# Nanobody mutations at the surface of a bacterial DUF4864 protein

A loop tyrosine sits amid helix methionines and a stretch of strand on the target, a bacterial DUF4864 domain-containing protein. Every structure and change in binding described here is computed, not measured.

Target sequence: MTTADEAAIADIIQQQLAAFQADDAELAFSFASPDIQAQFQTADQFMGMVQTMYEPVYRPQSVEFGAIQFIRGRPVQAVTVLGPTGTWVTAYYQMEKQPDDTWRIAGCVLAPVEGETI

Starting nanobody: QVQLVESGGGLVQAGGSLRLSCAASGFTSSLKESAWFRRAPGKEREFVAAINLRRGSTFYTDSVKGRFTISRDHAKNTVSLQMNSLRPEDTAVYYCAAARYIGLPILPSLYDYWGQGTRVTVSA

The two are predicted to dock like this:
């Protein structure tokens, strides 16, 4: 994994976080992998899922990028966020490189930071 | 270590209602998210509804929104699906699922535990 790849991964996640802030469902959805996009009929359905199940990344009070790890051949970017209710969580973004060398988000799992409850 | 058992399926006329229940036993305190999926004859399993077990927030597939309600009763370790205004296309085996993490509710791979399913048939 190159320094350019790490920067591109961070940029994709930052752009999606900004799209959530702007309530731009189409743009936010565009960063999801084709497999995730196939599971949703519309960008608005995707955004509805984010608003209800992913609140800490939908409206974070702060965002801190952590390390990238390779898990089962896939880069996983850790992003620690302070959610809108004051709870810290870490979002683990599974990243997928596309045939055109761009990056897409292939998954995201939220885990509590030590001592926090999600 | 966690077992899920669905109940409440049956035969109902279009426009009718059914309430499905999913009883959980074992290490239920580890569960963070629960969902209902369904499989219609000749089709792939599809997502229906999910609930964050701690916060109570919910998410529904568009075709059931406004008709189906997922809920939980923490004291009884149950998750329910109230199905109103049923249509023939709602005919399926309904599966309860539960996960130890919060994630993409539509992905079956999120869920660590699955019930055996309960059959719902909606006649015209």
């Amino acid at each position: 994994m190159t320094t350019a790849d790490e920067a591109a991964i961070a940029d994709i996640i930052q752009q999606q976080l900004a799209a959530f802030q702007a309530d731009d469902a189409e743009l936010a959805f565009s960063f999801a992998s084709p497999d995730i996009q196939a599971q949703f009929q519309t960008a608005d359905q995707f955004m509805g899922m984010v608003q209800t199940m992913y609140e800490p990344v939908y409206r974070p009070q702060s965002v801190e990028f952590g390390a990238i790890q390779f898990i089962r051949g896939r880069p996983v970017q850790a992003v620690t966020v302070l959610g809108p209710t004051g709870t810290w969580v870490t979002a683990y973004y599974q990243m997928e490189k596309q045939p055109d060398d761009t990056w897409r988000i292939a998954g995201c799992v939220l885990a509590p930071v030590e001592g926090e409850t999600i | 270590q966690v077992q899920l058992v669905e109940s409440g399926g049956g035969l109902v006329q279009a426009g009718g209602s059914l309430r499905l229940s999913c009883a959980a036993s074992g290490f239920t305190s580890s569960l963070k998210e629960s969902a209902w999926f369904r499989r219609a004859p000749g089709k792939e399993r599809e997502f229906v509804a999910a609930i964050n077990l701690r916060r109570g927030s919910t998410f529904y597939t568009d075709s059931v929104k406004g008709r189906f309600t997922i809920s939980r009763d923490h004291a009884k370790n149950t998750v329910s699906l109230q199905m109103n205004s049923l249509r023939p296309e709602d005919t399926a085996v309904y599966y309860c699922a539960a996960a130890r993490y919060i994630g993409l509710p539509i992905l079956p791979s999120l869920y660590d535990y699955w019930g055996q399913g309960t059959r719902v048939t909606v006649s015209a």

Numbering is sequential along each chain and follows no antibody scheme. Each mutant is made from the reference, the best design so far, and compared with it.

## Phe59Leu

The Phe59Leu mutant, set against the starting reference, is predicted to be a far weaker binder. In CDR2, Phe59 lies against the target's helical residues Phe40, Gln45, Gly48, Met49 and Met53. The mutant has no reliable pose, but leucine probably covers this patch less well than a flat ring.

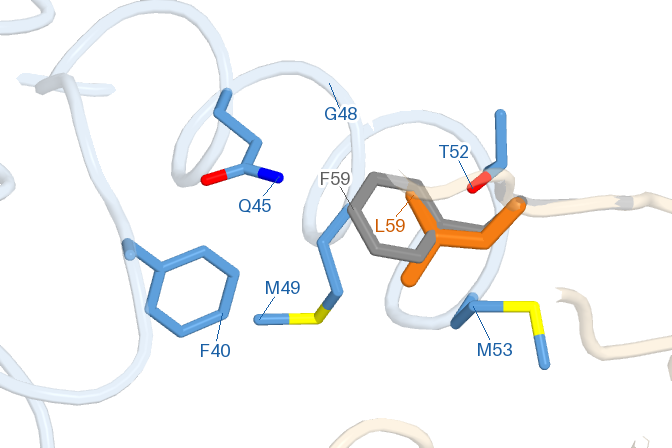
Phe59Leu overlaid on the reference pose, with the old side chain gray, the new one orange, and target residues including Phe40 and Met49 blue. Here and below, any dashes link polar atoms that lie close in one sampled model; some don't hold up in repeat predictions, and the text doesn't count them.

## Phe59Thr and Tyr101His

Predicted affinity with Phe59Thr and Tyr101His: compromised. Small, polar threonine replaces the CDR2 ring, and histidine replaces a CDR3 tyrosine resting on target Val109. The complex cannot be modelled with confidence, and lost hydrophobic contact at either position could be responsible.

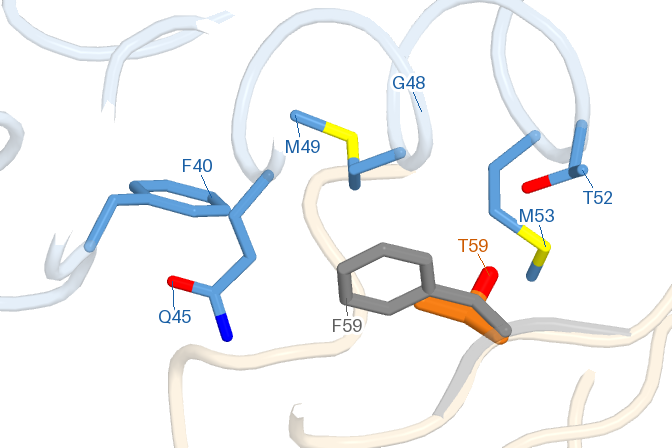
Phe59Thr overlaid on the reference pose beside target Phe40, Met49 and Met53.

## Phe59Glu and Leu107Phe

With Phe59Glu and Leu107Phe, the predicted interaction is greatly weakened. In the reference, CDR3 Leu107 only grazes target Gln39, while Phe59 covers the helical patch. No dependable pose emerges. A charge on that largely nonpolar patch is a plausible cause, though this mutant does not separate the mutations.

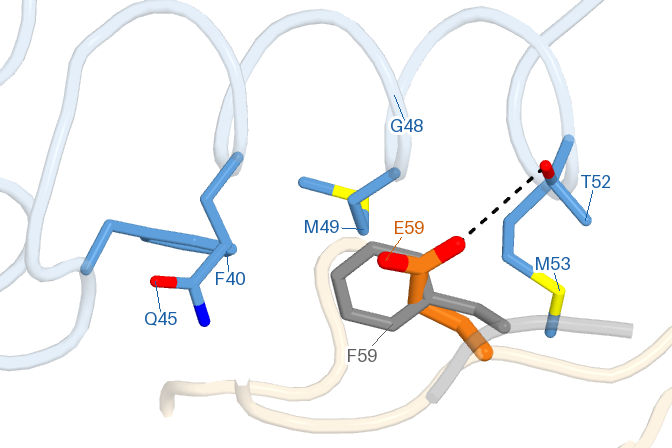
Phe59Glu with target Phe40, Gln45 and Met49.

## Glu33Phe, Ala50Tyr and Phe59Val

The mutant combining Glu33Phe, Ala50Tyr and Phe59Val is expected to bind far more weakly than the reference. CDR1 Glu33 originally rests on target Met53, which CDR2 Ala50 just brushes. The new rings may crowd that methionine while valine leaves the helical patch underfilled, but the pose is too uncertain to tell.

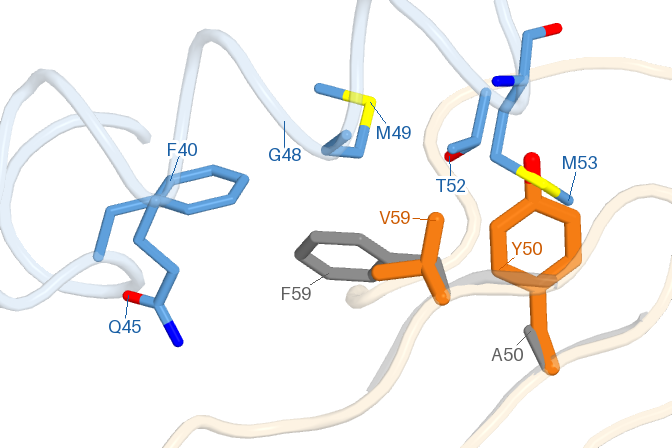
Phe59Val and Ala50Tyr overlaid on the reference pose near target Met49 and Met53.

## Gly103Val

Predicted affinity with Gly103Val: essentially unaltered. Like glycine, valine at this CDR3 position only skims target Tyr54 and Cys108. Binder Ile102 gains contact with target Tyr54 while binder Pro105 loses target Met53, perhaps an even trade. The starting design remains the reference.

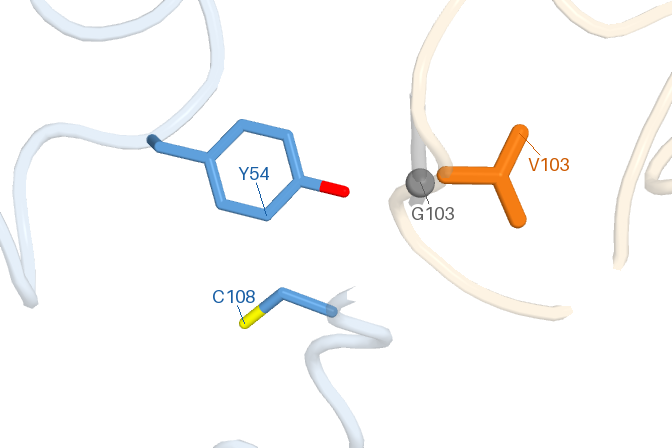
Gly103Val with target Tyr54 and Cys108.

## Gly103Val and Leu107Phe

With Gly103Val and Leu107Phe, the modelled interaction is greatly strengthened. Where leucine hardly reaches target Gln39, Phe107 settles against both Gln39 and Ile36, probably because its ring spans the gap to the helix. Val103 remains marginal, now also brushing target Val109. Since Gly103Val alone is neutral, the gain points to Leu107Phe, at least alongside valine. Both mutations enter the reference.

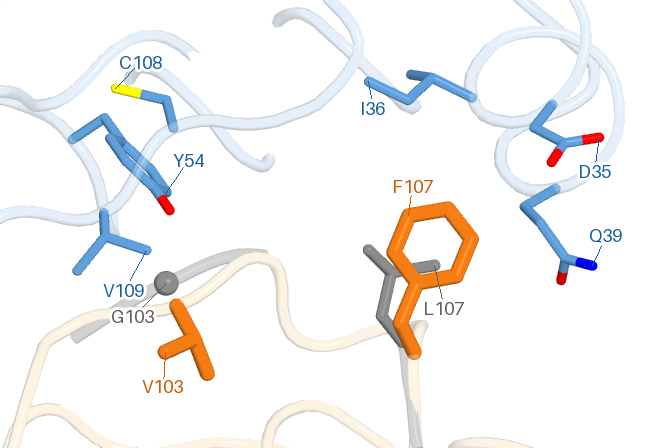
Gly103Val and Leu107Phe with target Ile36, Gln39, Tyr54 and Cys108.

## Ile102Met and Ile106Leu

Against the new reference, the mutant with Ile102Met and Ile106Leu is a far weaker predicted binder. CDR3 Ile102 contacts target Tyr54 and Leu110 and forms a backbone-to-backbone hydrogen bond with the latter. Binder Ile106 meets target Gln39 and Phe40. Both mutations remove beta-branching, which may alter the loop's shape, but there is no trustworthy pose to confirm this.

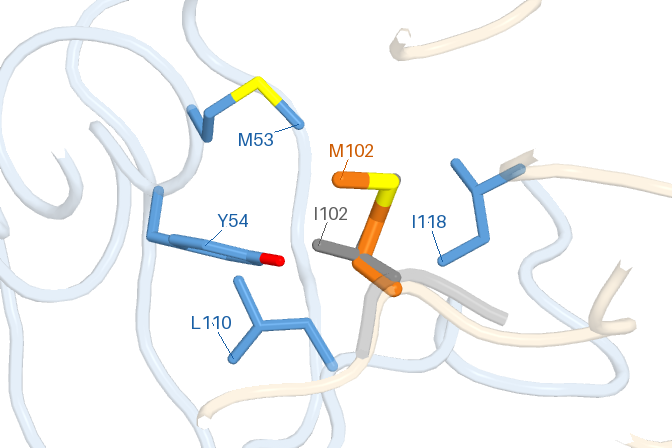
Ile102Met with target Tyr54 and Leu110.

## Ser57Asp

Computed affinity with Ser57Asp: severely compromised. CDR2 Ser57 hydrogen-bonds to the backbone of target Thr52. The mutant's placement is uncertain, but aspartate cannot donate a hydrogen bond as serine does, and its charge would likely be unwelcome beside a backbone carbonyl.

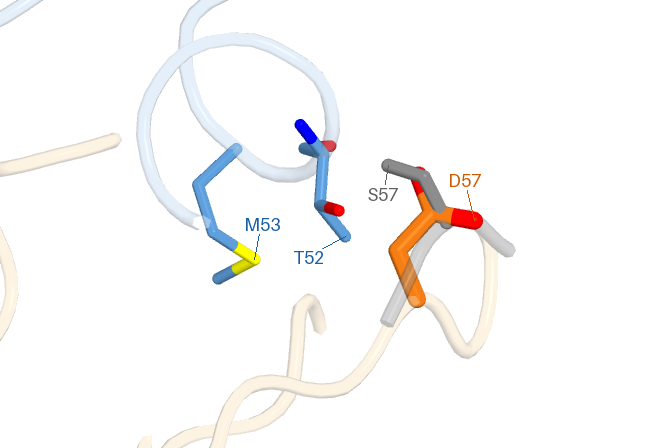
Ser57Asp with target Thr52 and Met53.

## Ile106Gly

In the Ile106Gly mutant, the predicted interaction is greatly strengthened. Isoleucine's packing against target Gln39 and Phe40 shrinks to a faint touch on Gln39. Elsewhere, binder Ser57 gains packing on target Thr52, and binder Asp62 hydrogen-bonds to target Gln45. Lost contact does not itself explain a gain, but glycine may relax CDR3 and let the nanobody seat better. This mutant becomes the reference.

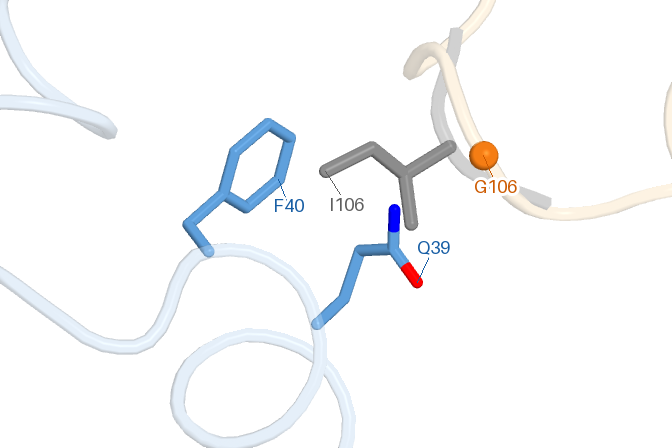
Ile106Gly with target Gln39 and Phe40.

## Pro105Gly

The Pro105Gly mutant is predicted to bind far more weakly than the reference. Pro105 rests on target Met49 and restricts the CDR3 backbone. No convincing pose is found without it. A glycine next to Gly106 probably makes the loop too mobile, besides removing nonpolar contact.

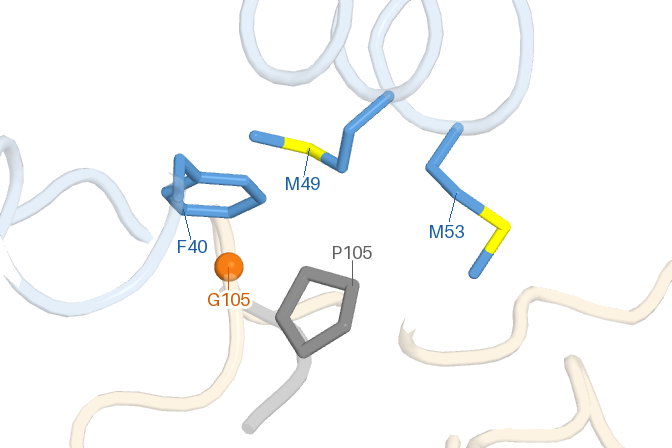
Pro105Gly with target Phe40, Met49 and Met53.

## Ile102Val and Phe107Leu

Predicted affinity with Ile102Val and Phe107Leu: severely compromised. Val102 keeps the backbone bond to target Leu110 and reaches target Ile118, but leaves target Tyr54. Leu107 holds target Ile36 but loses Gln39. The contacts gained with Ile106Gly also disappear. Smaller side chains seem to loosen the fit, despite a new backbone bond from binder Val103 to target Tyr54.

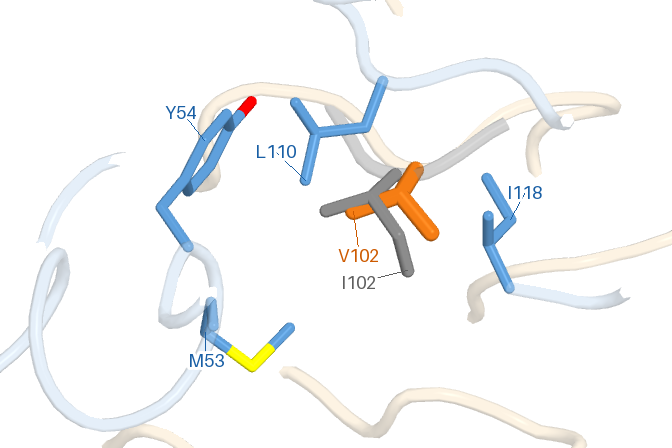
Ile102Val with target Tyr54, Leu110 and Ile118.

## Thr58Ala and Gly106Pro

With Thr58Ala and Gly106Pro, the computed interaction is greatly weakened. CDR2 position 58 loses its backbone hydrogen bond to target Thr52, and Pro106 meets target Met49. CDR3 gains backbone bonds to target Tyr54 and Cys108, but binder Ile102 no longer packs against target Leu110, and binder Tyr60 loses its bond to target Gln45. Proline may force a less suitable loop shape, though its effect is not isolated.

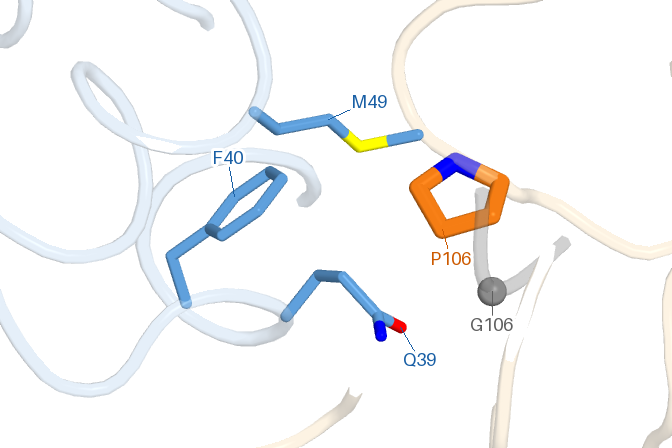
Gly106Pro with target Gln39, Phe40 and Met49.

## Lys32Arg, Thr58Ala and Gly106Asp

The mutant carrying Lys32Arg, Thr58Ala and Gly106Asp is a far weaker predicted binder than the reference. CDR1 Arg32 keeps lysine's contact with target Ile118, Ala58 loses the bond to target Thr52, and Asp106 adds a backbone hydrogen bond to target Gln39. These modest shifts do not explain so large a drop.

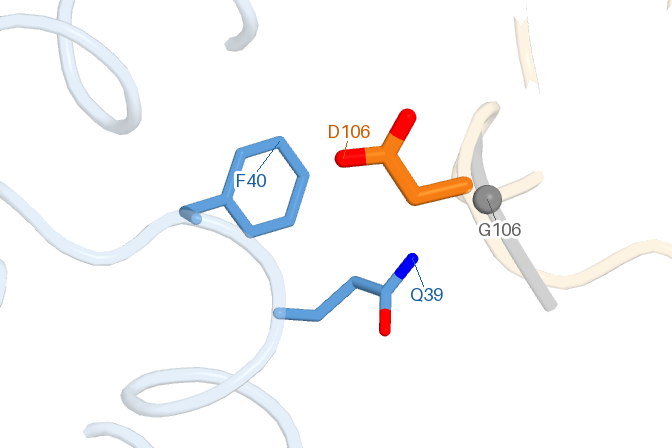
Gly106Asp with target Gln39 and Phe40.

## Tyr101Phe

Expected affinity with Tyr101Phe: about the same. Either ring lies on target Val109 and Ala111, suggesting that the hydroxyl adds little. The bond from binder Asp62 to target Gln45 is lost at no evident cost. The reference keeps tyrosine.

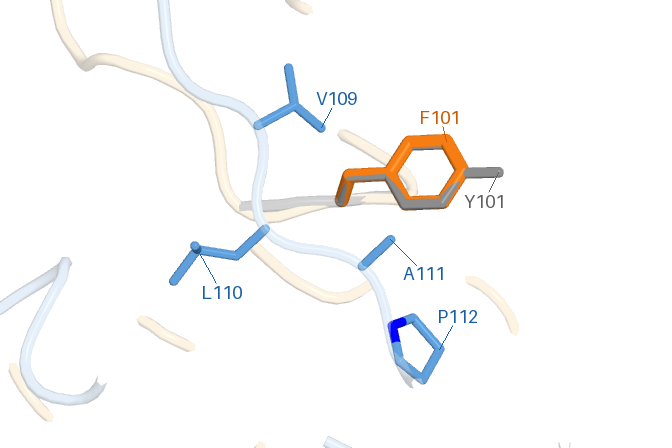
Tyr101Phe with target Val109, Ala111 and Pro112.

## Leu104Trp and Phe107Leu

With Leu104Trp and Phe107Leu, the predicted interaction is greatly weakened. CDR3 Leu104 nestles among target Ile36, Met49, Tyr54 and Gly107, with a backbone hydrogen bond to that tyrosine. Tryptophan may be too large for this hollow, but the binder's Phe107 ring is also gone, and the mutant cannot be placed reliably.

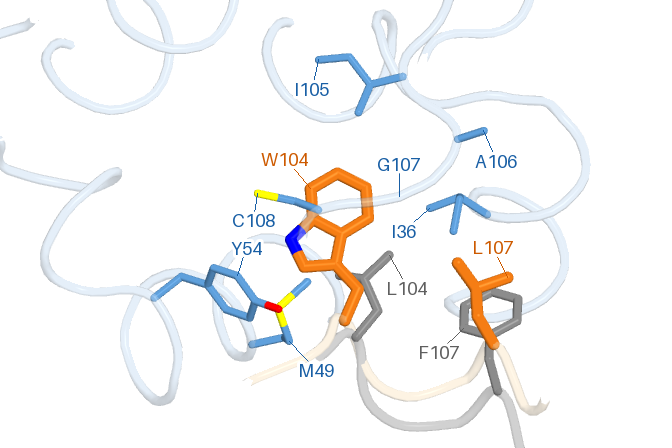
Leu104Trp and Phe107Leu with target Ile36, Met49 and Tyr54.

## Glu33Leu, Ser34Met and Thr58Ala

The mutant with Glu33Leu, Ser34Met and Thr58Ala is predicted to be a stronger binder than the reference. Leu33 contacts target Met53 as glutamate does, but offers a nonpolar surface that may suit methionine better. CDR1 Met34, like serine, makes no lasting target contact, and Ala58 gives up the bond to target Thr52. Binder Asn52 and Ile102 close in on Met53 as Phe59 leaves it. No single mutation can take the credit, and all three enter the reference.

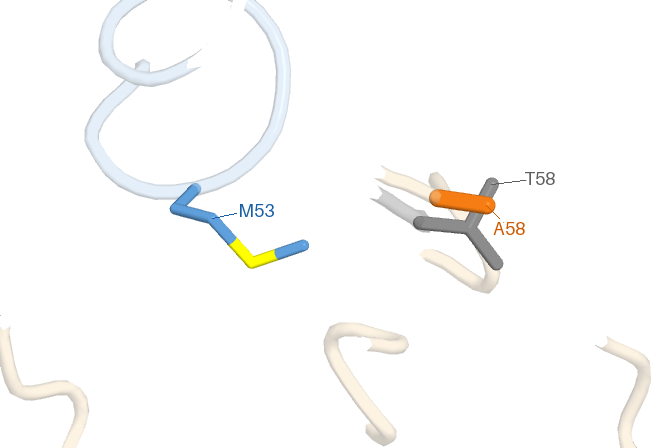
Thr58Ala with target Met53.

## Phe59Val

Predicted affinity with Phe59Val: severely compromised. Valine keeps target Met49 and picks up Thr52 and Met53, but no longer reaches Phe40, Gln45 or Gly48. Binder framework residues Tyr60 and Lys65 lose their hydrogen bonds to target Gln45, although Asp62 regains its own. Valine appears too short to span the patch, and the reference stands.

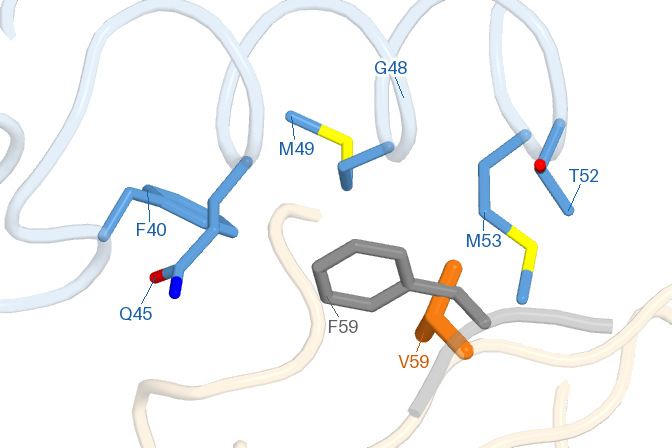
Phe59Val with target Phe40, Gln45, Gly48 and Met49.

## The resulting design

The best design carries Glu33Leu, Ser34Met, Thr58Ala, Gly103Val, Ile106Gly and Leu107Phe. It is predicted to bind far better than the start, with a confidently modelled interface.

Final sequence: QVQLVESGGGLVQAGGSLRLSCAASGFTSSLKLMAWFRRAPGKEREFVAAINLRRGSAFYTDSVKGRFTISRDHAKNTVSLQMNSLRPEDTAVYYCAAARYIVLPGFPSLYDYWGQGTRVTVSA

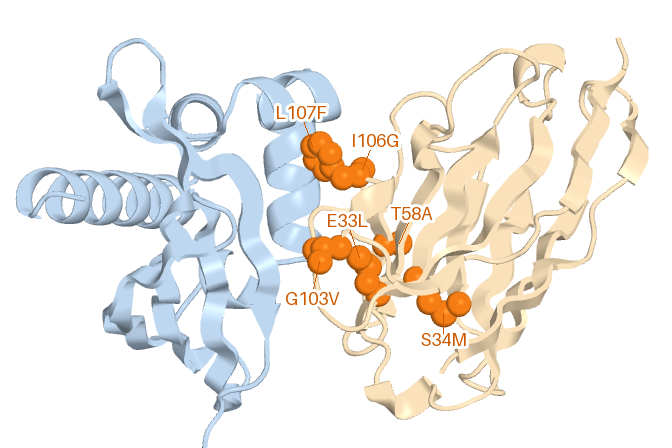
The final complex, with the target pale blue, the binder pale orange and side chains that differ from the start as orange spheres.

## What this target wants

The predictions favor hydrophobic side chains fitted to the target's helices. Binder Phe59 covers target Phe40 and Met49, and every mutant replacing it fares worse. Phenylalanine is also preferred to leucine at binder position 107, against target Ile36 and Gln39.

Around target Tyr54 and Met49, the models favor keeping binder Ile102, Leu104 and Pro105, along with the backbone bond to target Leu110. Binder position 106 does best as glycine, 101 accepts tyrosine or phenylalanine, and 103 tolerates glycine or valine. Binder Ser57 suits the backbone of target Thr52, and binder Arg55 keeps a salt bridge to target Glu55, though its value is untested. Leu33, Met34 and Ala58 in the binder are supported only as a group.

The predictions argue against smaller side chains at binder position 59, aspartate at 57 and glycine at 105. Less certainly, because they come with other mutations, they also disfavor methionine or valine at 102, tryptophan at 104, and proline or aspartate at 106.